Client: The target is a RelE/ParE family toxin from a type II toxin-antitoxin system of Thiotrichales. Its site mixes greasy helical surface with acidic and basic residues, so a binder must cover the former without stranding the charges. How does my nanobody, numbered sequentially, manage?

Target: MKVYLLPDFAKWAKKEKVTYKDLSKTADEVVNGLHDGDLGAGCYKKRIAIKGKGKRSGARTIVSYKIDNFVIYIYAYAKNDKSNLTPSEQTALKMYSKEVLMKLTAKDIEKLLSNDELIEVVL

Starting nanobody: EVQLVESGGGVVQPGGSLRLSCAASGSISSYLVMAWYRQAPGKQRELVALIFRKGITNSADSVKGRFTISRVNAKDTVYLQMNSLRPEDTALYYCYMADTGPSSFLQYWGQGTLVTVSS

The two are predicted to dock like this:
Amino acid sequence: MKVYLLPDFAKWAKKEKVTYKDLSKTADEVVNGLHDGDLGAGCYKKRIAIKGKGKRSGARTIVSYKIDNFVIYIYAYAKNDKSNLTPSEQTALKMYSKEVLMKLTAKDIEKLLSNDELIEVVL
Amino acid sequence: EVQLVESGGGVVQPGGSLRLSCAASGSISSYLVMAWYRQAPGKQRELVALIFRKGITNSADSVKGRFTISRVNAKDTVYLQMNSLRPEDTALYYCYMADTGPSSFLQYWGQGTLVTVSS
């Protein structure tokens, strides 16, 4: 099972000093059914700790999980910036997961990685 | 809010060609993905082709080799070149774009442009 980041998420993670170890562990939790909300269409909400803060006061991440294939981190937001996703945002995230990410082939992923449009989490 | 307007649909004979255009009311250079979808009467919407921010493309197997997606950022426009059209390509074609905004995740859909392939 592979873990990937969208470029804008990777930029956020670097800024917030969220490590690949943190991201890999959080992805394993989602794979094992430990998450903070099933949005449908393979999308899950999952809290992640930020430097100097626990999971309760950290950030929310949105991931796309395809069984036996991947976890892709799509989007993150801090609790202070927004309390919850709007219905419109949930619909947009589910649409992107279902119609774009879930349909990626291995060849598509190779191309995206080679052009830095997708970033692999490697420990 | 970005608005997407499709054009270029019409009636064409089998084997013919059409070029669809999707004009955005704002800059498209930073979007995560831009795509064309289609929906035939009584069928579910399906992905036709997509293009990512840095130009990587993918297309559905049913149109591979016949349809090409492209973008011209200076015109804020995405195109779908459709060659060797078949009756089963008859559908309403929608432009789609997705992006991450400040504290949000955004998507935009056009109203669609009709393509009819018939003799």

Consultant: Structures and binding effects here are all computed, not measured. The binder's CDR3 sets Phe105 among the target's Ile74, Ala92, Leu93 and Tyr96. In CDR2, Phe52 and Ile56 cover target Leu112, while Arg53 pairs with target Asp8.

Client: What happens with K54R and F105I together?

Consultant: A large predicted loss. In the parent sequence, Lys54 lies against target Glu117 and hydrogen-bonds to it through the backbone, while Phe105 occupies its hydrophobic patch. The mutant cannot be placed reliably, so neither mutation can be singled out.

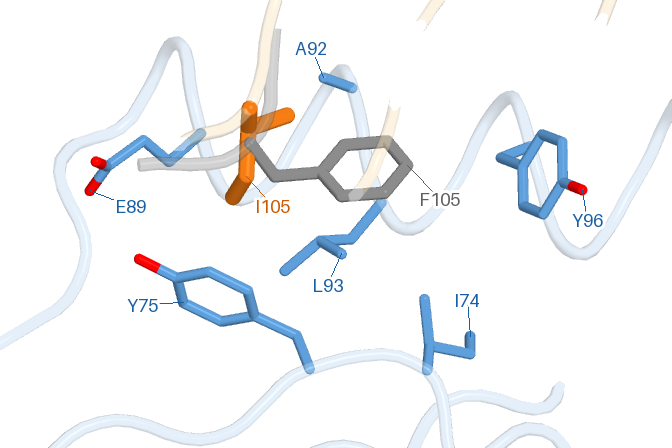
F105I near target Ile74, Leu93 and Tyr96, with the old side chain gray, the new one orange and target residues blue. These views use one predicted model apiece and draw its polar contacts as dashes; the text follows the consensus of the predictions, so the two can differ.

Client: And F105I with T57F, in CDR2?

Consultant: The pair is predicted to impair binding. Thr57 only grazes target Lys111, and Phe57 finds no lasting partner. Ile105 keeps target Leu93 and reaches Tyr75 and Glu89, but gives up Ile74, Ala92 and Tyr96. Perhaps a branched side chain cannot span what the ring covers.

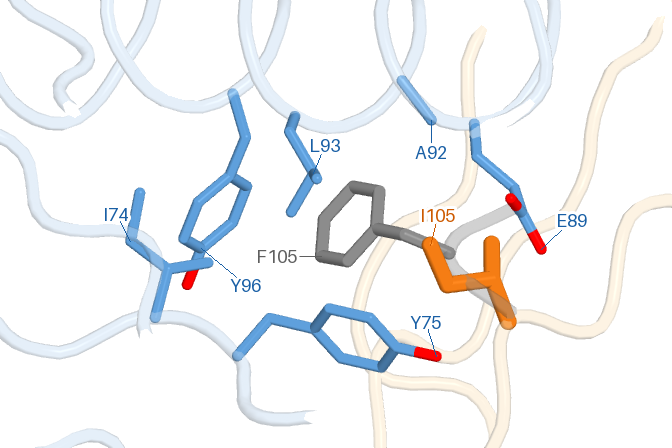
F105I with target Tyr75, Glu89, Leu93 and Tyr96.

Client: How about R53N with F105Y?

Consultant: This mutant is predicted to bind much more weakly, with no dependable pose. Neutral asparagine cannot reproduce Arg53's salt bridge to target Asp8, and tyrosine brings a hydroxyl to a nonpolar patch. Either could matter.

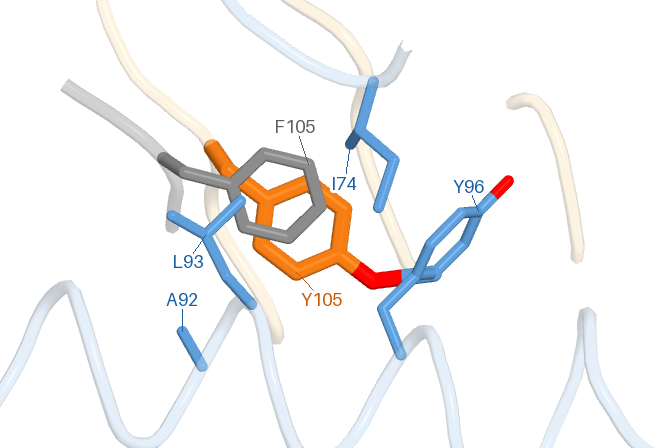
F105Y among target Ile74, Ala92, Leu93 and Tyr96.

Client: What do F52I and I56S do?

Consultant: Predicted affinity decreases sharply. Phe52 normally rests on target Val100, Leu112 and Glu117, and Ile56 on Lys111, Leu112 and Asn115. The mutant's placement is uncertain, but shrinking both side chains plausibly removes hydrophobic cover from Leu112.

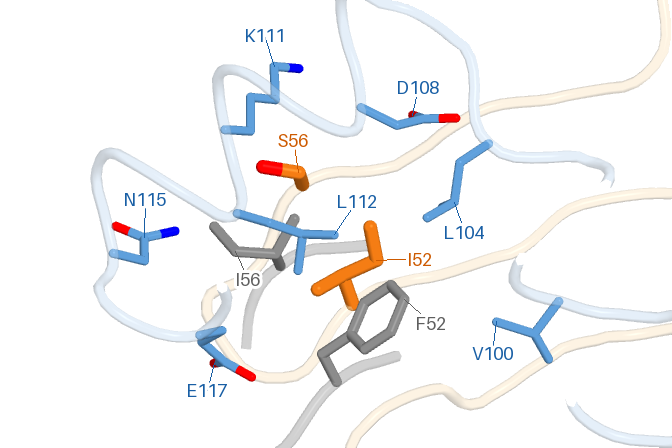
F52I and I56S near target Val100, Lys111, Leu112 and Glu117.

Client: Suppose I56Q accompanies F105Y?

Consultant: That is computed to be unfavorable. Of isoleucine's partners, polar Gln56 retains only target Lys111, and Tyr105 has no stable contact. Binder Arg53 also switches its salt bridge from target Asp8 to Glu117, suggesting a shifted fit.

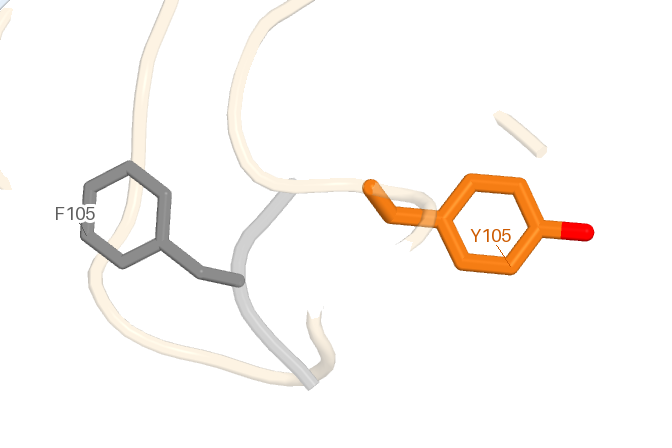
F105Y with the old binder laid onto the new pose and no target residue close enough to draw.

Client: And F105Y alone?

Consultant: It gives a large predicted loss, and no trustworthy pose replaces Phe105's packing. The only difference is a hydroxyl, so I infer that the patch lacks either room or a hydrogen-bonding partner for it.

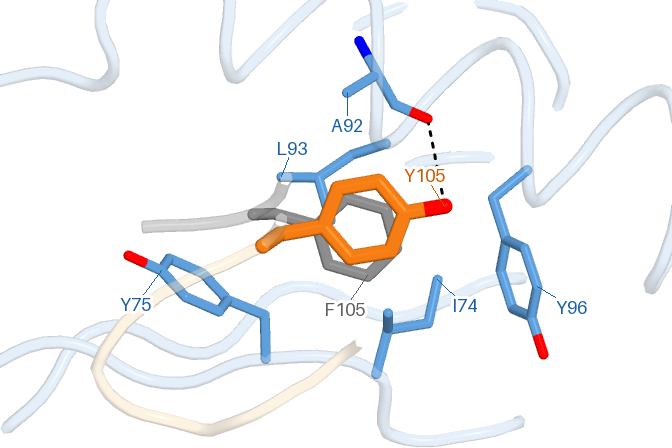
F105Y beside target Ile74, Tyr75, Ala92, Leu93 and Tyr96.

Client: What about N58K, in CDR2?

Consultant: Predicted affinity increases greatly. Asn58 hydrogen-bonds to target Asp108, whereas Lys58 forms a salt bridge with it and also hydrogen-bonds to the backbone of target Lys103. Lysine's charge and reach probably let it serve both. Elsewhere, binder Leu50 meets target Val100 and binder Ser30 bonds to Asp8. This mutant becomes the parent sequence.

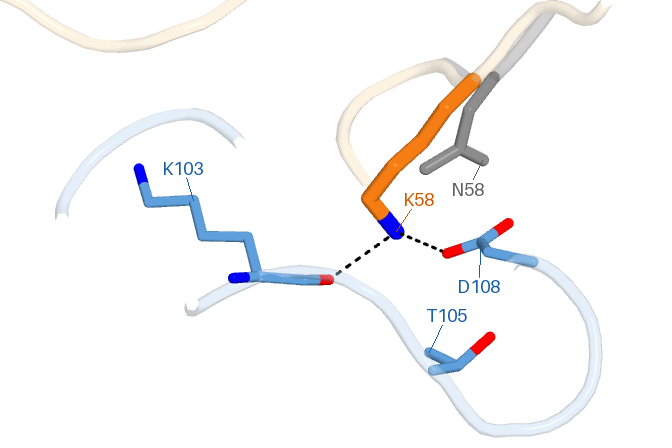
N58K with target Lys103, Thr105 and Asp108.

Client: How do L50G and R53I fare?

Consultant: They are computed to be strongly unfavorable. Glycine leaves no side chain for target Val100, and Ile53 trades the Asp8 salt bridge for packing against Leu112 and Glu117. The binder's Asp99 also ends up near target Asp8, where like charges may repel.

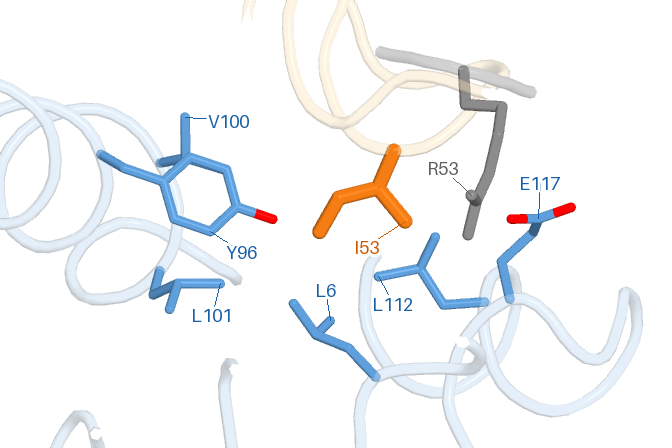
R53I near target Tyr96, Leu112 and Glu117, with the old binder laid onto the new pose.

Client: And F52Y with T100N, in CDR3?

Consultant: That combination is predicted to improve binding. Tyr52 keeps target Leu112 and exchanges Val100 for Glu117, while binder Asn100 touches target Asp8 as threonine does. A hydroxyl may suit this more polar edge, though the two effects cannot be separated. Both mutations join the parent sequence.

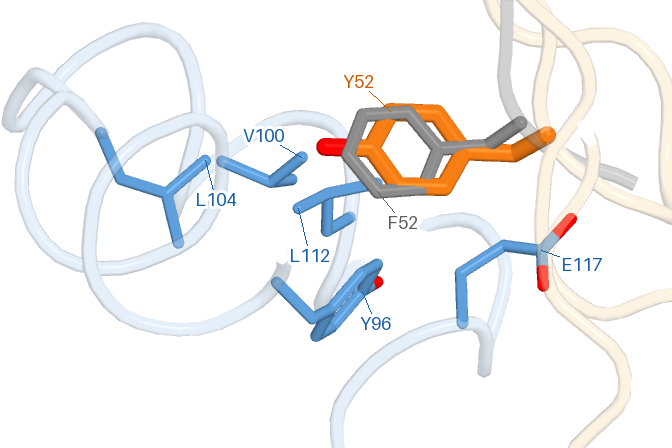
F52Y with target Val100, Leu112 and Glu117.

Client: What if I56Q is paired with S103V, in CDR3?

Consultant: The result is a large predicted loss. Gln56 touches target Lys111 in place of Leu112 and Asn115. Val103 preserves serine's backbone hydrogen bond to target Tyr75 but drops the one to Lys82. Valine's branching might hinder the loop, although glutamine could equally be responsible.

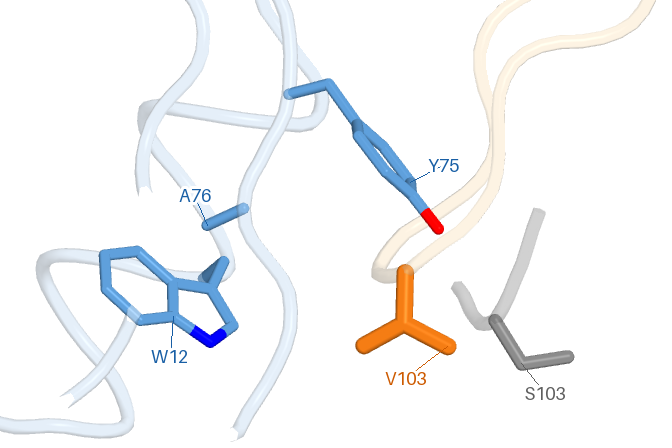
S103V near target Trp12, Tyr75 and Ala76.

Client: How about Y52N and R53Y?

Consultant: The mutant is predicted to bind far more weakly, and its position is unresolved. It gives up both the ring against target Leu112 and Glu117 and the positive charge facing Asp8. Moving the aromatic along by one residue apparently does not compensate.

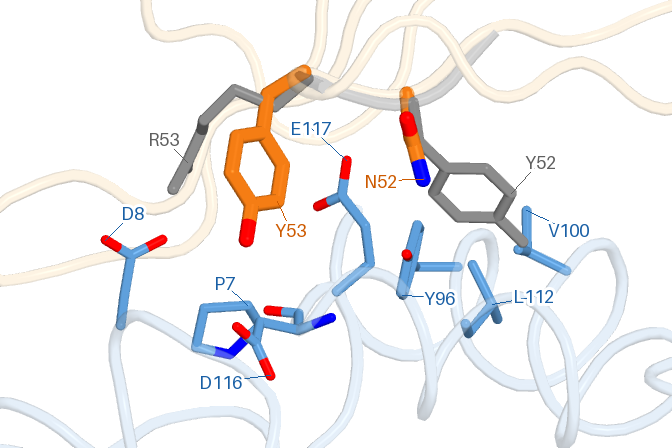
Y52N and R53Y near target Asp8, Leu112 and Glu117, with the mutant laid onto the earlier design's pose.

Client: What comes of K54H with S104T?

Consultant: Predicted affinity decreases steeply. Like lysine, His54 touches and hydrogen-bonds to target Glu117, and Thr104 keeps serine's backbone bond to target Tyr75. With so much preserved, the contacts do not explain the outcome.

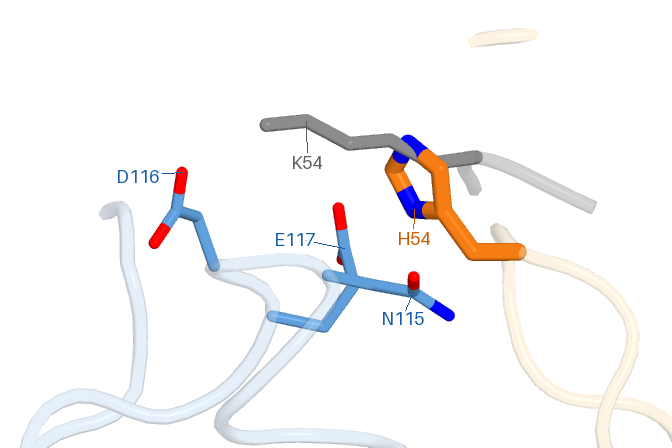
K54H beside target Asn115, Asp116 and Glu117.

Client: And Y31M in CDR1 with Y96Q in CDR3?

Consultant: A predicted gain. Neither tyrosine nor methionine at binder position 31 makes steady contact, and Gln96 merely brushes target Met95, which the binder's Tyr96 rests against. Binder Asn100 gains a hydrogen bond to the backbone of target Ile74, but that also appears in the previous mutant, so the cause is unclear. The parent sequence takes both mutations.

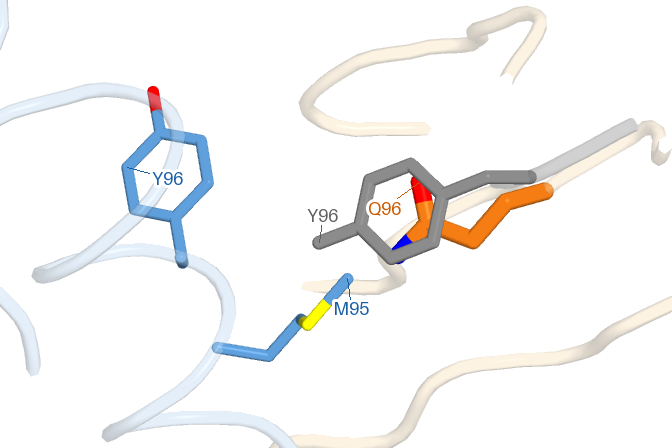
Y96Q next to target Met95 and Tyr96.

Client: What does I56L do?

Consultant: Predicted affinity is essentially unchanged. Leucine keeps target Lys111 and touches Leu112 instead of Asn115, while binder Thr57 loses its backbone bond to Lys111. Similar hydrophobic bulk seems to serve about equally, and the parent sequence retains isoleucine.

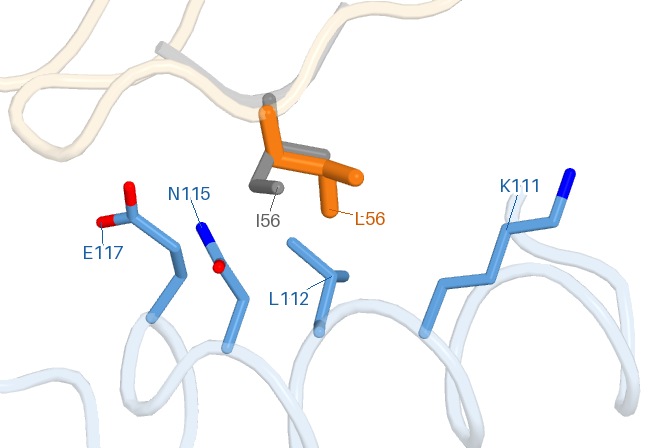
I56L with target Lys111, Leu112, Asn115 and Glu117.

Client: And F105R?

Consultant: It is predicted to impair binding severely. Phe105 here contacts target Ile74, Tyr75, Ala92, Leu93 and Tyr96, with a backbone bond to Glu89. Arginine holds none of these, presumably because burying its charge is costly. Binder Leu106 moves onto Tyr75, Glu89 and Leu93, but seemingly cannot make up the difference.

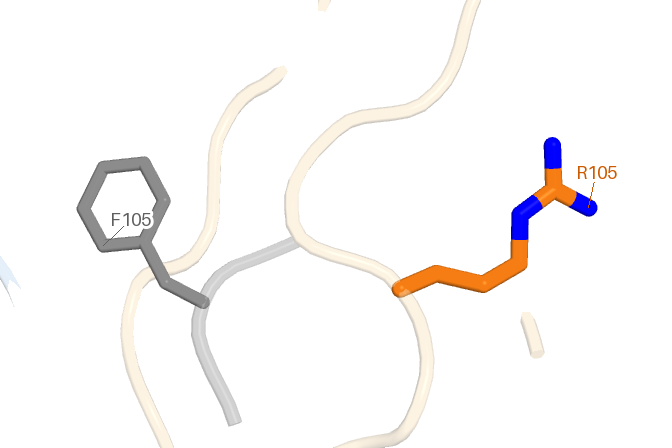
F105R with the old binder laid onto the new pose and no target residue near enough to show.

Client: Which design is best overall?

Consultant: The one carrying Y31M, F52Y, N58K, Y96Q and T100N. It is predicted to bind much more tightly than the start, with a confidently modelled interface.

Final nanobody: EVQLVESGGGVVQPGGSLRLSCAASGSISSMLVMAWYRQAPGKQRELVALIYRKGITKSADSVKGRFTISRVNAKDTVYLQMNSLRPEDTALYYCQMADNGPSSFLQYWGQGTLVTVSS

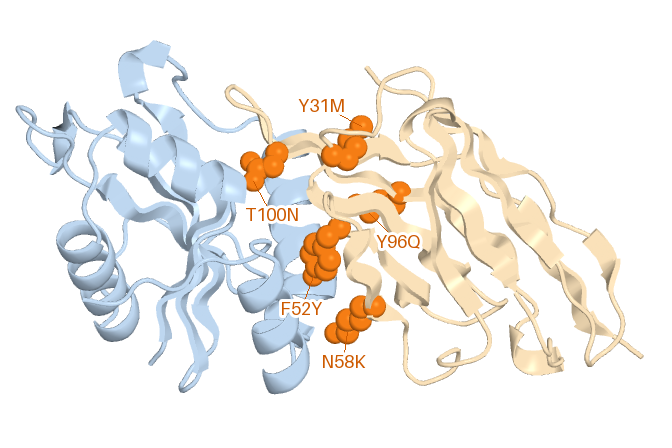
The final complex, with the target pale blue, the binder pale orange and side chains that differ from the start as orange spheres.

Client: So what does this target want from a binder?

Consultant: The predictions most clearly favor phenylalanine at binder position 105, against the target's Ile74, Leu93 and Tyr96 patch, and lysine at 58, reaching target Asp108 and the Lys103 backbone. They also favor isoleucine or leucine at 56, beside target Lys111. Evidence from paired mutations supports an aromatic at 52 by target Leu112, arginine at 53 facing Asp8, and keeping Leu50, Lys54, Ser103 and Ser104 in the binder, the serines bonding to target Tyr75 through their backbones. The predictions argue against a hydroxyl or positive charge at 105 and, less firmly, against polar residues at 56 or removing the ring at 52 or the charge at 53.